The target is an archaeal protein containing an AsnC/Lrp transcription regulator ligand-binding domain. The site spans two loops, the neighbouring helices and the start of a strand, and the binder is an antibody Fv.

Target sequence: MVIGVTMINVLPGYEKAAYRELKNIEGIKDVYHVFGEYDFVVIIDVKDLSILNAVVDRIRESETVTATQTIIGAEL

Starting Fv: VH: QITLKESGPTLVKPTQTLTLTCTVSGFSVKRAIINWIRQPPGKALEWLGVIITSEIYEYNAAFMSRLTITKDNSKNQVVLTMNNMDPVDTATYYCARVRRNPRGSLEYYWGQGTLVTVSS VL: DIQMTQSPSSLSASVGDRVTITCKASQDISINVAWYQQKPGKAPKLLIYDASKRATGVPDRFSGSGYGTDFTFTISSLQPEDIATYFCQQLYTSAWTFGQGTKLEIK

Folding the sequences together gives this model.
């Protein structure tokens, strides 16, 4: 299992649309609308790294999404 | 080359339903944000609505009772349907794609527009 | 709805003049304004976005400024080909609204 945390910025005014789209992406466990430098933080919980990359690529395919930054969870 | 082109009837009788098709080339409509905008002769632009995915869309409150926007991903098209047309709906109708590229720049692509006249 | 109040509604100026057009938003929209040029029978052309950034291929004589509610569009030295209607647009929400336009004529 691989955990990714992706910070997301979206086009102004498209926050509701982006939230709805993100909630429908397979592999995204949780979606949080946040304040600060980013608009959203999503938790990606998937089988392996190749699937994680595919989920991030799918997020970036949305024209509502203007920037992403992903942190990959490490095992302790 | 990215293009958008509006097609459909140029003359519609009052009470009839208008159907306009925006055919795009150079990108996939599947996840593209496509807006419909109209401009009555000599007047300001008026936003009609936006479609983001087949399930995610938003309409101008003034038109939402008679307006439908849909995507046909297999044909790379977006369709505008507006019921109960009236002479005041005479306008040039545009479809437009507006996005930010990875560098943060705003890119826009407007169709050439199609004049729709509503009269007896 | 966010209203964009544009002024003046029409303007006549000479080649080489500095032209200024303003838009006022009914609420704070930060820098989320764009400026367009529209010639008769043509689709709008984007000139300025994010209040002050010039779109690709737009000549340096076109500029914009502002933040919050008050926005200004400037042509530093008017050229004959600049005859058009100019208008602002808010992009703060997905429900776009547009200024009424300024018809620019050359004396």
């Amino acid at each position: 299992m691989v955990i990714g945390v992706t910070m997301i910025n979206v086009l102004p005014g498209y926050e509701k649309a982006a939230y709805r789209e993100l909630k429908n992406i397979e592999g995204i466990k949780d979606v949080y609308h946040v304040f600060g430098e980013y608009d959203f933080v999503v938790i990606i919980d998937v089988k392996d790294l190749s699937i994680l990359n595919a989920v991030v690529d799918r997020i970036r395919e949305s024209e509502t999404v203007t920037a992403t930054q992903t942190i990959i969870g490490a095992e302790l | 080359q990215i293009t958008l082109k509006e097609s459909g009837p140029t003359l519609v009788k009052p009470t009839q339903t208008l159907t306009l098709t925006c055919t795009v080339s150079g990108f996939s409509v599947k996840r593209a944000i496509i807006n419909w905008i109209r401009q009555p002769p000599g007047k300001a632009l008026e936003w009609l609505g936006v479609i983001i995915t087949s399930e995610i869309y938003e309409y101008n409150a003034a038109f939402m009772s008679r307006l439908t926007i849909t995507k046909d991903n297999s044909k790379n098209q977006v369709v505008l349907t507006m019921n109960n047309m009236d002479p005041v709906d005479t306008a040039t109708y545009y479809c437009a794609r507006v996005r930010r590229n990875p560098r943060g720049s705003l890119e826009y692509y407007w169709g050439q527009g199609t004049l729709v006249t509503v009269s007896s | 709805d966010i209203q964009m109040t544009q002024s003046p509604s029409s303007l006549s100026a000479s080649v080489g003049d500095r032209v200024t057009i303003t838009c006022k938003a009914s609420q704070d929209i930060s820098i989320n304004v764009a400026w367009y040029q529209q010639k008769p029978g043509k689709a709008p052309k984007l000139l300025i976005y994010d209040a002050s950034k010039r779109a690709t291929g737009v000549p340096d004589r076109f500029s914009g400024s502002g933040y919050g509610t008050d926005f200004t569009f400037t042509i530093s030295s008017l050229q004959p080909e600049d005859i058009a209607t100019y208008f602002c647009q808010q992009l703060y929400t997905s429900a776009w609204t547009f200024g009424q336009g300024t018809k620019l004529e050359i004396k």

All structures and outcomes here are computed predictions, with no experimental check. Numbering is sequential along each chain rather than by an antibody scheme. Binder residues are marked VH or VL, and unmarked residues are the target's. Each trial mutates the best design so far, the incumbent.

Trial 1 combines VH R31N and I56V with VL T93D and S94L, and ranks far worse. Originally, VH Arg31 forms a salt bridge with Glu61, VH Ile56 lies against Ala17, Arg20 and Glu21, and VL Ser94 meets Tyr14. The variant cannot be placed reliably, so its contacts offer no explanation.

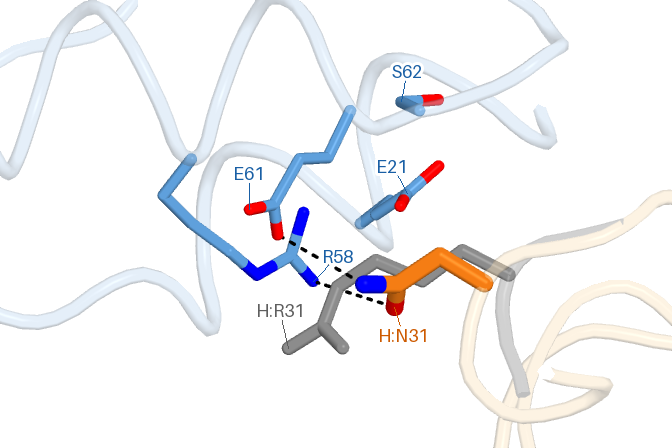
VH R31N near Arg58 and Glu61, with the old side chain gray, the new one orange and target residues blue. In every panel, a dashed line is a polar contact in that particular model; the text goes by what most predictions agree on, which may be fewer bonds.

Trial 2 makes VL N32I, Y92N, T93N and S94N, and the predicted effect is negative. The original residues line the loop from Pro12 to Tyr14, with a hydrogen bond between the backbones of VL Tyr92 and Gly13. That fit may be disturbed, but there is no dependable new pose to inspect.

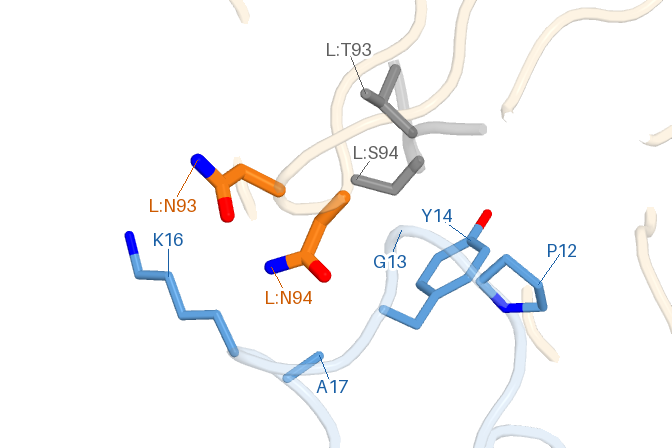
VL S94N and T93N beside Pro12, Gly13 and Tyr14.

Trial 3, VH I33V, I52V, I56L and R100L, gives a much poorer predicted binder. In the incumbent, VH Ile33 and VH Ile52 cover Tyr14 and Thr64, while VH Arg100 rests on Leu11 and Thr66. Trimming the isoleucines could loosen this packing, though the variant's placement is too uncertain to tell.

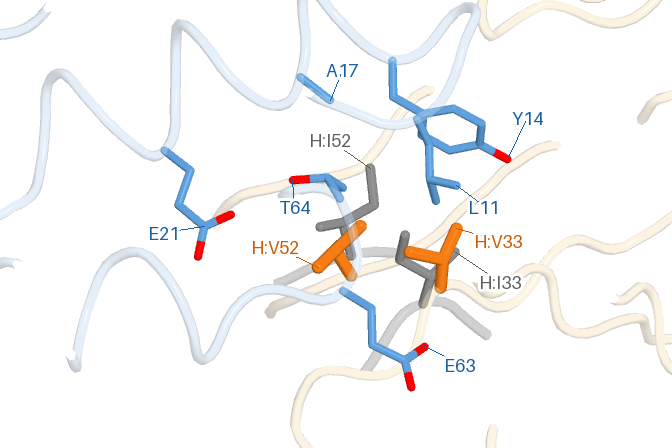
VH I33V and I52V around Tyr14, Glu63 and Thr64.

Trial 4 pairs VH R100K with VL L91Y and ranks better. The lysine keeps the contacts with Leu11 and Thr66, suggesting that a long aliphatic stem is enough there. VL Leu91 only grazed Pro12, whereas the tyrosine packs against it, as aromatic rings often do with proline. This plausibly outweighs losing the VL Tyr92 bond to Gly13, although neither mutation is tested alone. Both are carried forward.

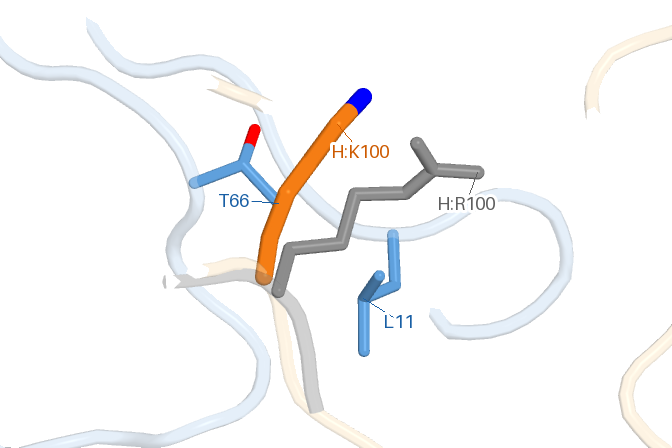
VH R100K next to Leu11 and Thr66.

Trial 5, VH I52V and I56V, is predicted to bind more weakly. VH Val52 keeps Thr64 but loses Tyr14, and VH Val56 keeps Ala17 but loses Arg20 and Glu21. The VH Glu55 backbone also releases Arg20. VH Val50 now reaches Tyr14 and the Gly13 bond returns, apparently without making up for the thinner packing.

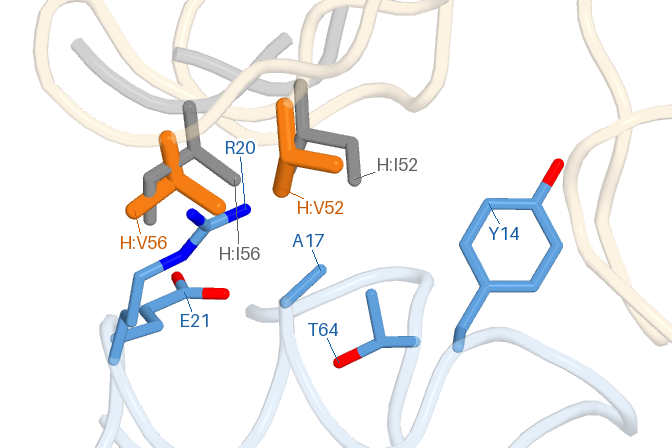
VH I52V and I56V with Tyr14, Ala17, Arg20, Glu21 and Thr64.

Trial 6 introduces VH E55D and K100G with VL Y92H and S94E, a set predicted to be harmful. Glycine gains a backbone hydrogen bond to Glu63 but has no side chain to cover Leu11 and Thr66. VH Asp55 lacks the Arg20 bond, and VL Glu94 and VH Ile52 leave Tyr14. New salt bridges from VH Glu58 to Lys16 and Arg20 seem insufficient compensation.

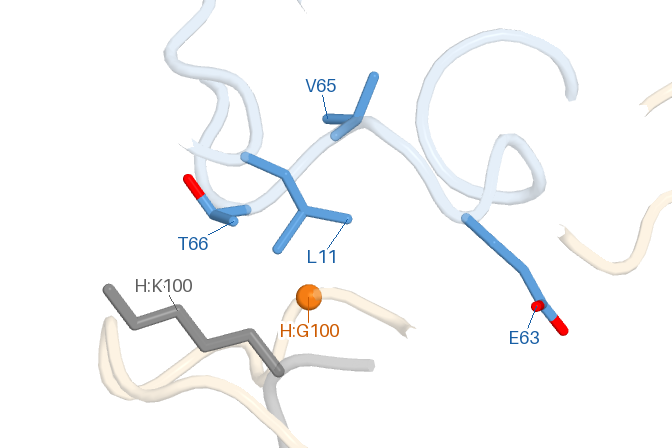
VH K100G near Leu11, Glu63 and Thr66.

Trial 7 makes VH A32K, I33Y and I52Y plus VL Y91M, and ranks worse. VH Tyr33 adds a hydrogen bond to Thr64, while VH Tyr52 trades its Tyr14 and Thr64 packing for bonds to Glu21 and the Glu63 backbone. VL Met91 loses Pro12, and VH Arg31 stops packing against Glu61. Polar groups must shed water to pair up, so the new bonds may not repay these losses.

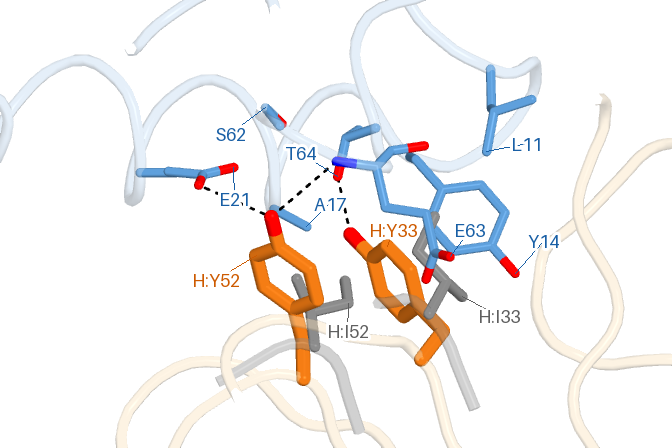
VH I33Y and I52Y among Tyr14, Glu21, Glu63 and Thr64.

Trial 8 is VL S94L alone, and its predicted effect is negative. Serine and leucine both sit against Tyr14, so the contacts do not explain the drop. Extra hydrophobic bulk beside an aromatic ring is evidently no guarantee of improvement.

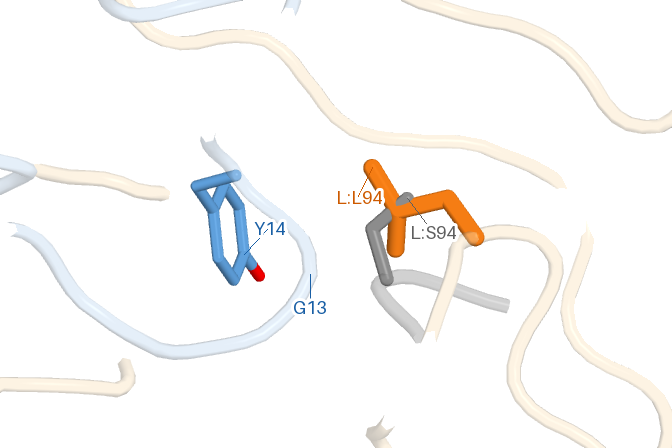
VL S94L beside Gly13 and Tyr14.

Trial 9, VH R31N, T53A, I56V and Y57T, is predicted to bind more tightly. VH Asn31 gives up the Glu61 salt bridge but still touches that residue, removes a positive charge near Arg58, and bonds backbone to backbone with Glu63. VH Ala53 gains Ser62, and the VH Thr57 backbone bonds to Arg20. Meanwhile, VH Ile33 and VH Glu55 lose their backbone bonds to Glu63 and Arg20, respectively.

Unlike in trial 5, VH Val56 retains Ala17, Arg20 and Glu21. VH Ile52 also gains Ala17 and Glu21, and VH Val50 gains Tyr14, suggesting that CDR-H2 settles differently against the helix. VH R31N and I56V were both in the losing set of trial 1, so the accompanying mutations matter. All four enter the incumbent.

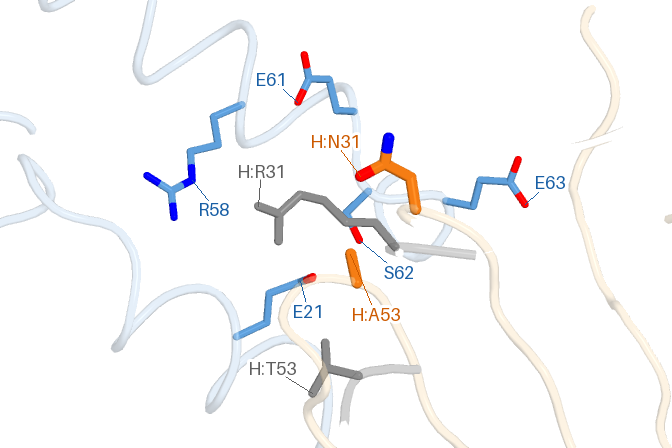
VH R31N and T53A near Arg58, Glu61, Ser62 and Glu63.

Trial 10 combines VH N31S, A32R, E58Y and V98L, with a strongly negative predicted effect. Tyrosine cannot reproduce the incumbent's salt bridge from VH Glu58 to Arg20, and arginine may crowd the space at VH Ala32. Without a trustworthy pose, both explanations remain guesses.

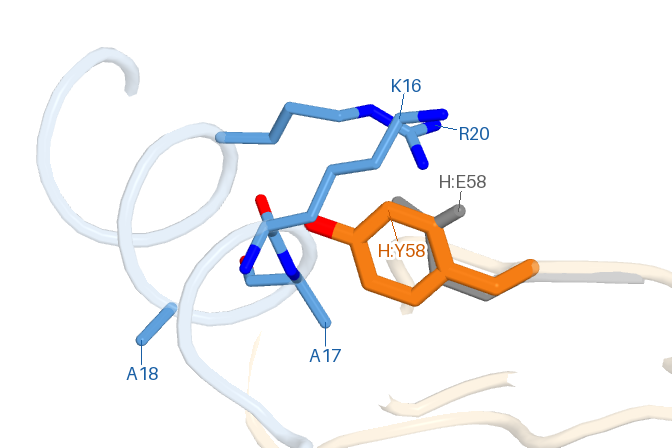
VH E58Y near Lys16, Ala17 and Arg20, with the variant laid onto the earlier design's pose.

Trial 11, VH S54N, ranks about the same. The serine's hydrogen bond to Glu21 gives way to an asparagine bond to Arg58, apparently an even exchange. The incumbent keeps serine.

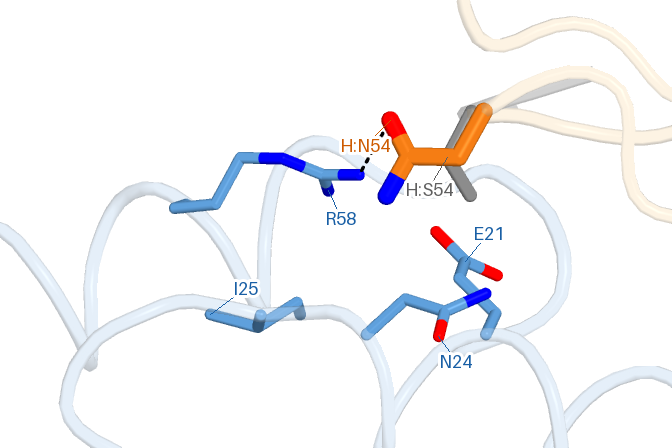
VH S54N with Glu21, Asn24 and Arg58.

Trial 12 makes VH A32S and I52T with VL N32L and Y91D, and is predicted to be very harmful. VH Thr52 hydrogen-bonds to Glu21 but gives up the isoleucine's packing, and VH Val50 loses Tyr14. VL Asp91 hardly reaches Pro12, although VL Leu32 now rests against it. Putting small polar groups at two packing positions is a likely cause.

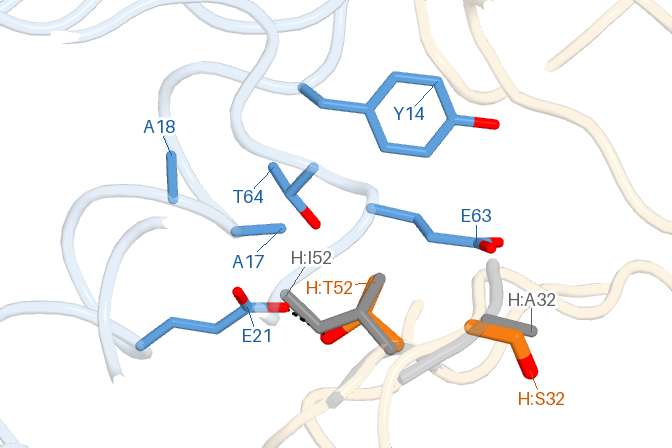
VH I52T and A32S near Ala17, Glu21, Glu63 and Thr64.

Trial 13, VH N31Q, is predicted to be harmless but no real gain. Glutamine preserves the Glu61 contact and the Glu63 backbone bond, which need not depend on side-chain length. Asparagine stays.

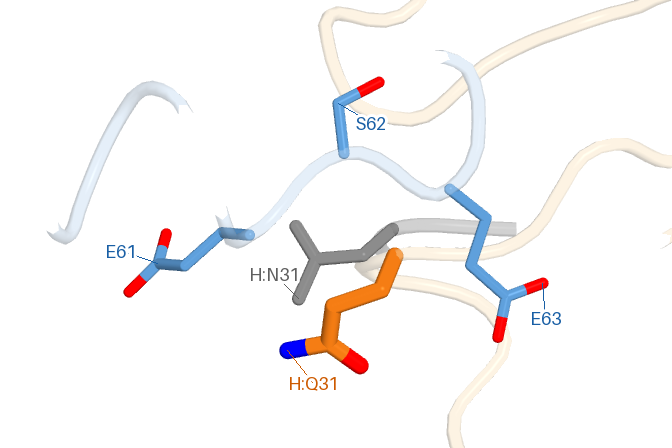
VH N31Q alongside Glu61, Ser62 and Glu63.

Trial 14 pairs VH T57W and R97Y, and ranks far worse. Neither aromatic residue finds a lasting contact, so the Arg20 bond and the salt bridge from VH Arg97 to Glu63 disappear. VH Asn31 also loses Glu61 and Glu63, and VH Val50 loses Tyr14, suggesting wider disruption.

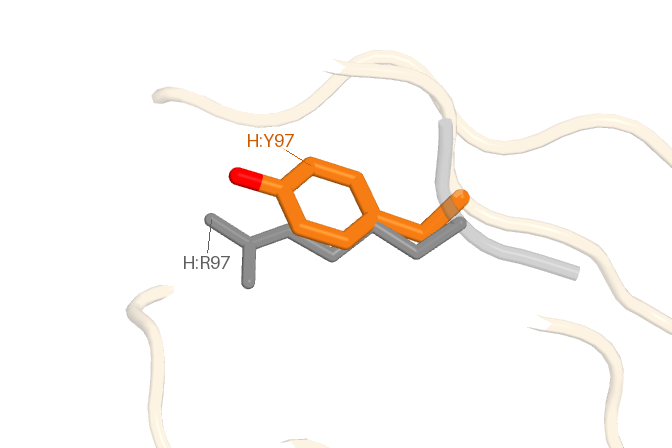
VH R97Y, with the old binder laid onto the new pose and no target residue close enough to draw.

Trial 15, VH N35K and R97N, is predicted to bind much more weakly. The hydrogen bond from VH Asn35 to Tyr14 goes, as does the Glu63 salt bridge. VL Trp96 gains Gly13, but VH Asn31 and VH Val50 suffer the same losses as in trial 14. The shared pattern suggests that VH Arg97 anchors this region, though neither trial isolates it.

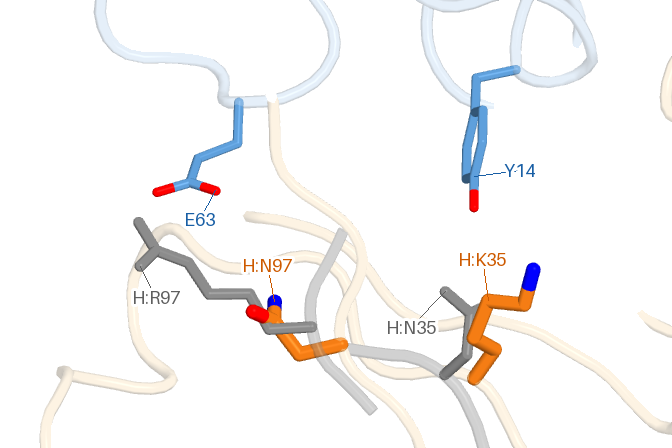
VH N35K and R97N with Tyr14 and Glu63.

Trial 16 is VL Y92E, and it is predicted to be helpful. The tyrosine has no persistent contact in the incumbent, and the glutamate merely brushes Glu15, a like charge, so direct contacts do not explain the gain. The benefit may be indirect, since VH Ser54 gains a hydrogen bond to Arg58 and VL Trp96 settles against Gly13. The mutation is kept.

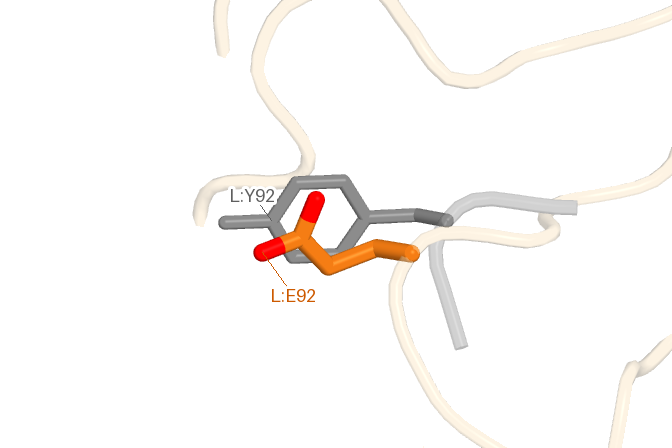
VL Y92E, with no target residue close enough to draw.

The best design overall comes from trial 16 and ranks far better than the start, with a confidently predicted interface. It carries VH R31N, T53A, I56V, Y57T and R100K, plus VL L91Y and Y92E.

Final Fv: VH: QITLKESGPTLVKPTQTLTLTCTVSGFSVKNAIINWIRQPPGKALEWLGVIIASEVTEYNAAFMSRLTITKDNSKNQVVLTMNNMDPVDTATYYCARVRKNPRGSLEYYWGQGTLVTVSS VL: DIQMTQSPSSLSASVGDRVTITCKASQDISINVAWYQQKPGKAPKLLIYDASKRATGVPDRFSGSGYGTDFTFTISSLQPEDIATYFCQQYETSAWTFGQGTKLEIK

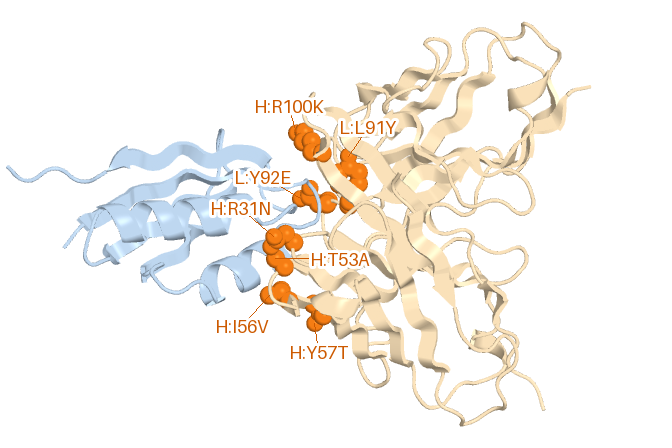
The final complex, with the target pale blue, the binder pale orange and side chains that differ from the start as orange spheres.

For this target, the predictions favor close packing around the loop from Leu11 to Tyr14. That means aromatic VL Tyr91 at Pro12 and VL Trp96 at Gly13 and Tyr14, aliphatic VH Ile33 and VH Val50 against Tyr14, and VH Asn35 hydrogen-bonding to it. Leu11 is covered by VH Val98, VH Leu106 and the long side chain of VH Lys100. The helix face at Ala17 and Glu21 suits the branched aliphatics VH Ile52 and VH Val56, with the VH Thr57 backbone engaging Arg20.

Around Glu63, the predictions favor positively charged VH Arg97, a neutral amide at VH position 31 and small VH Ala53 beside Ser62. VH position 54 accepts serine or asparagine, and VL position 92 prefers glutamate to tyrosine. Leucine at VL position 94 is disfavored on its own. Combined mutations also argue against replacing VH Ile52, VH Arg97 or VL Tyr91, and against giving up established packing just to add polar contacts.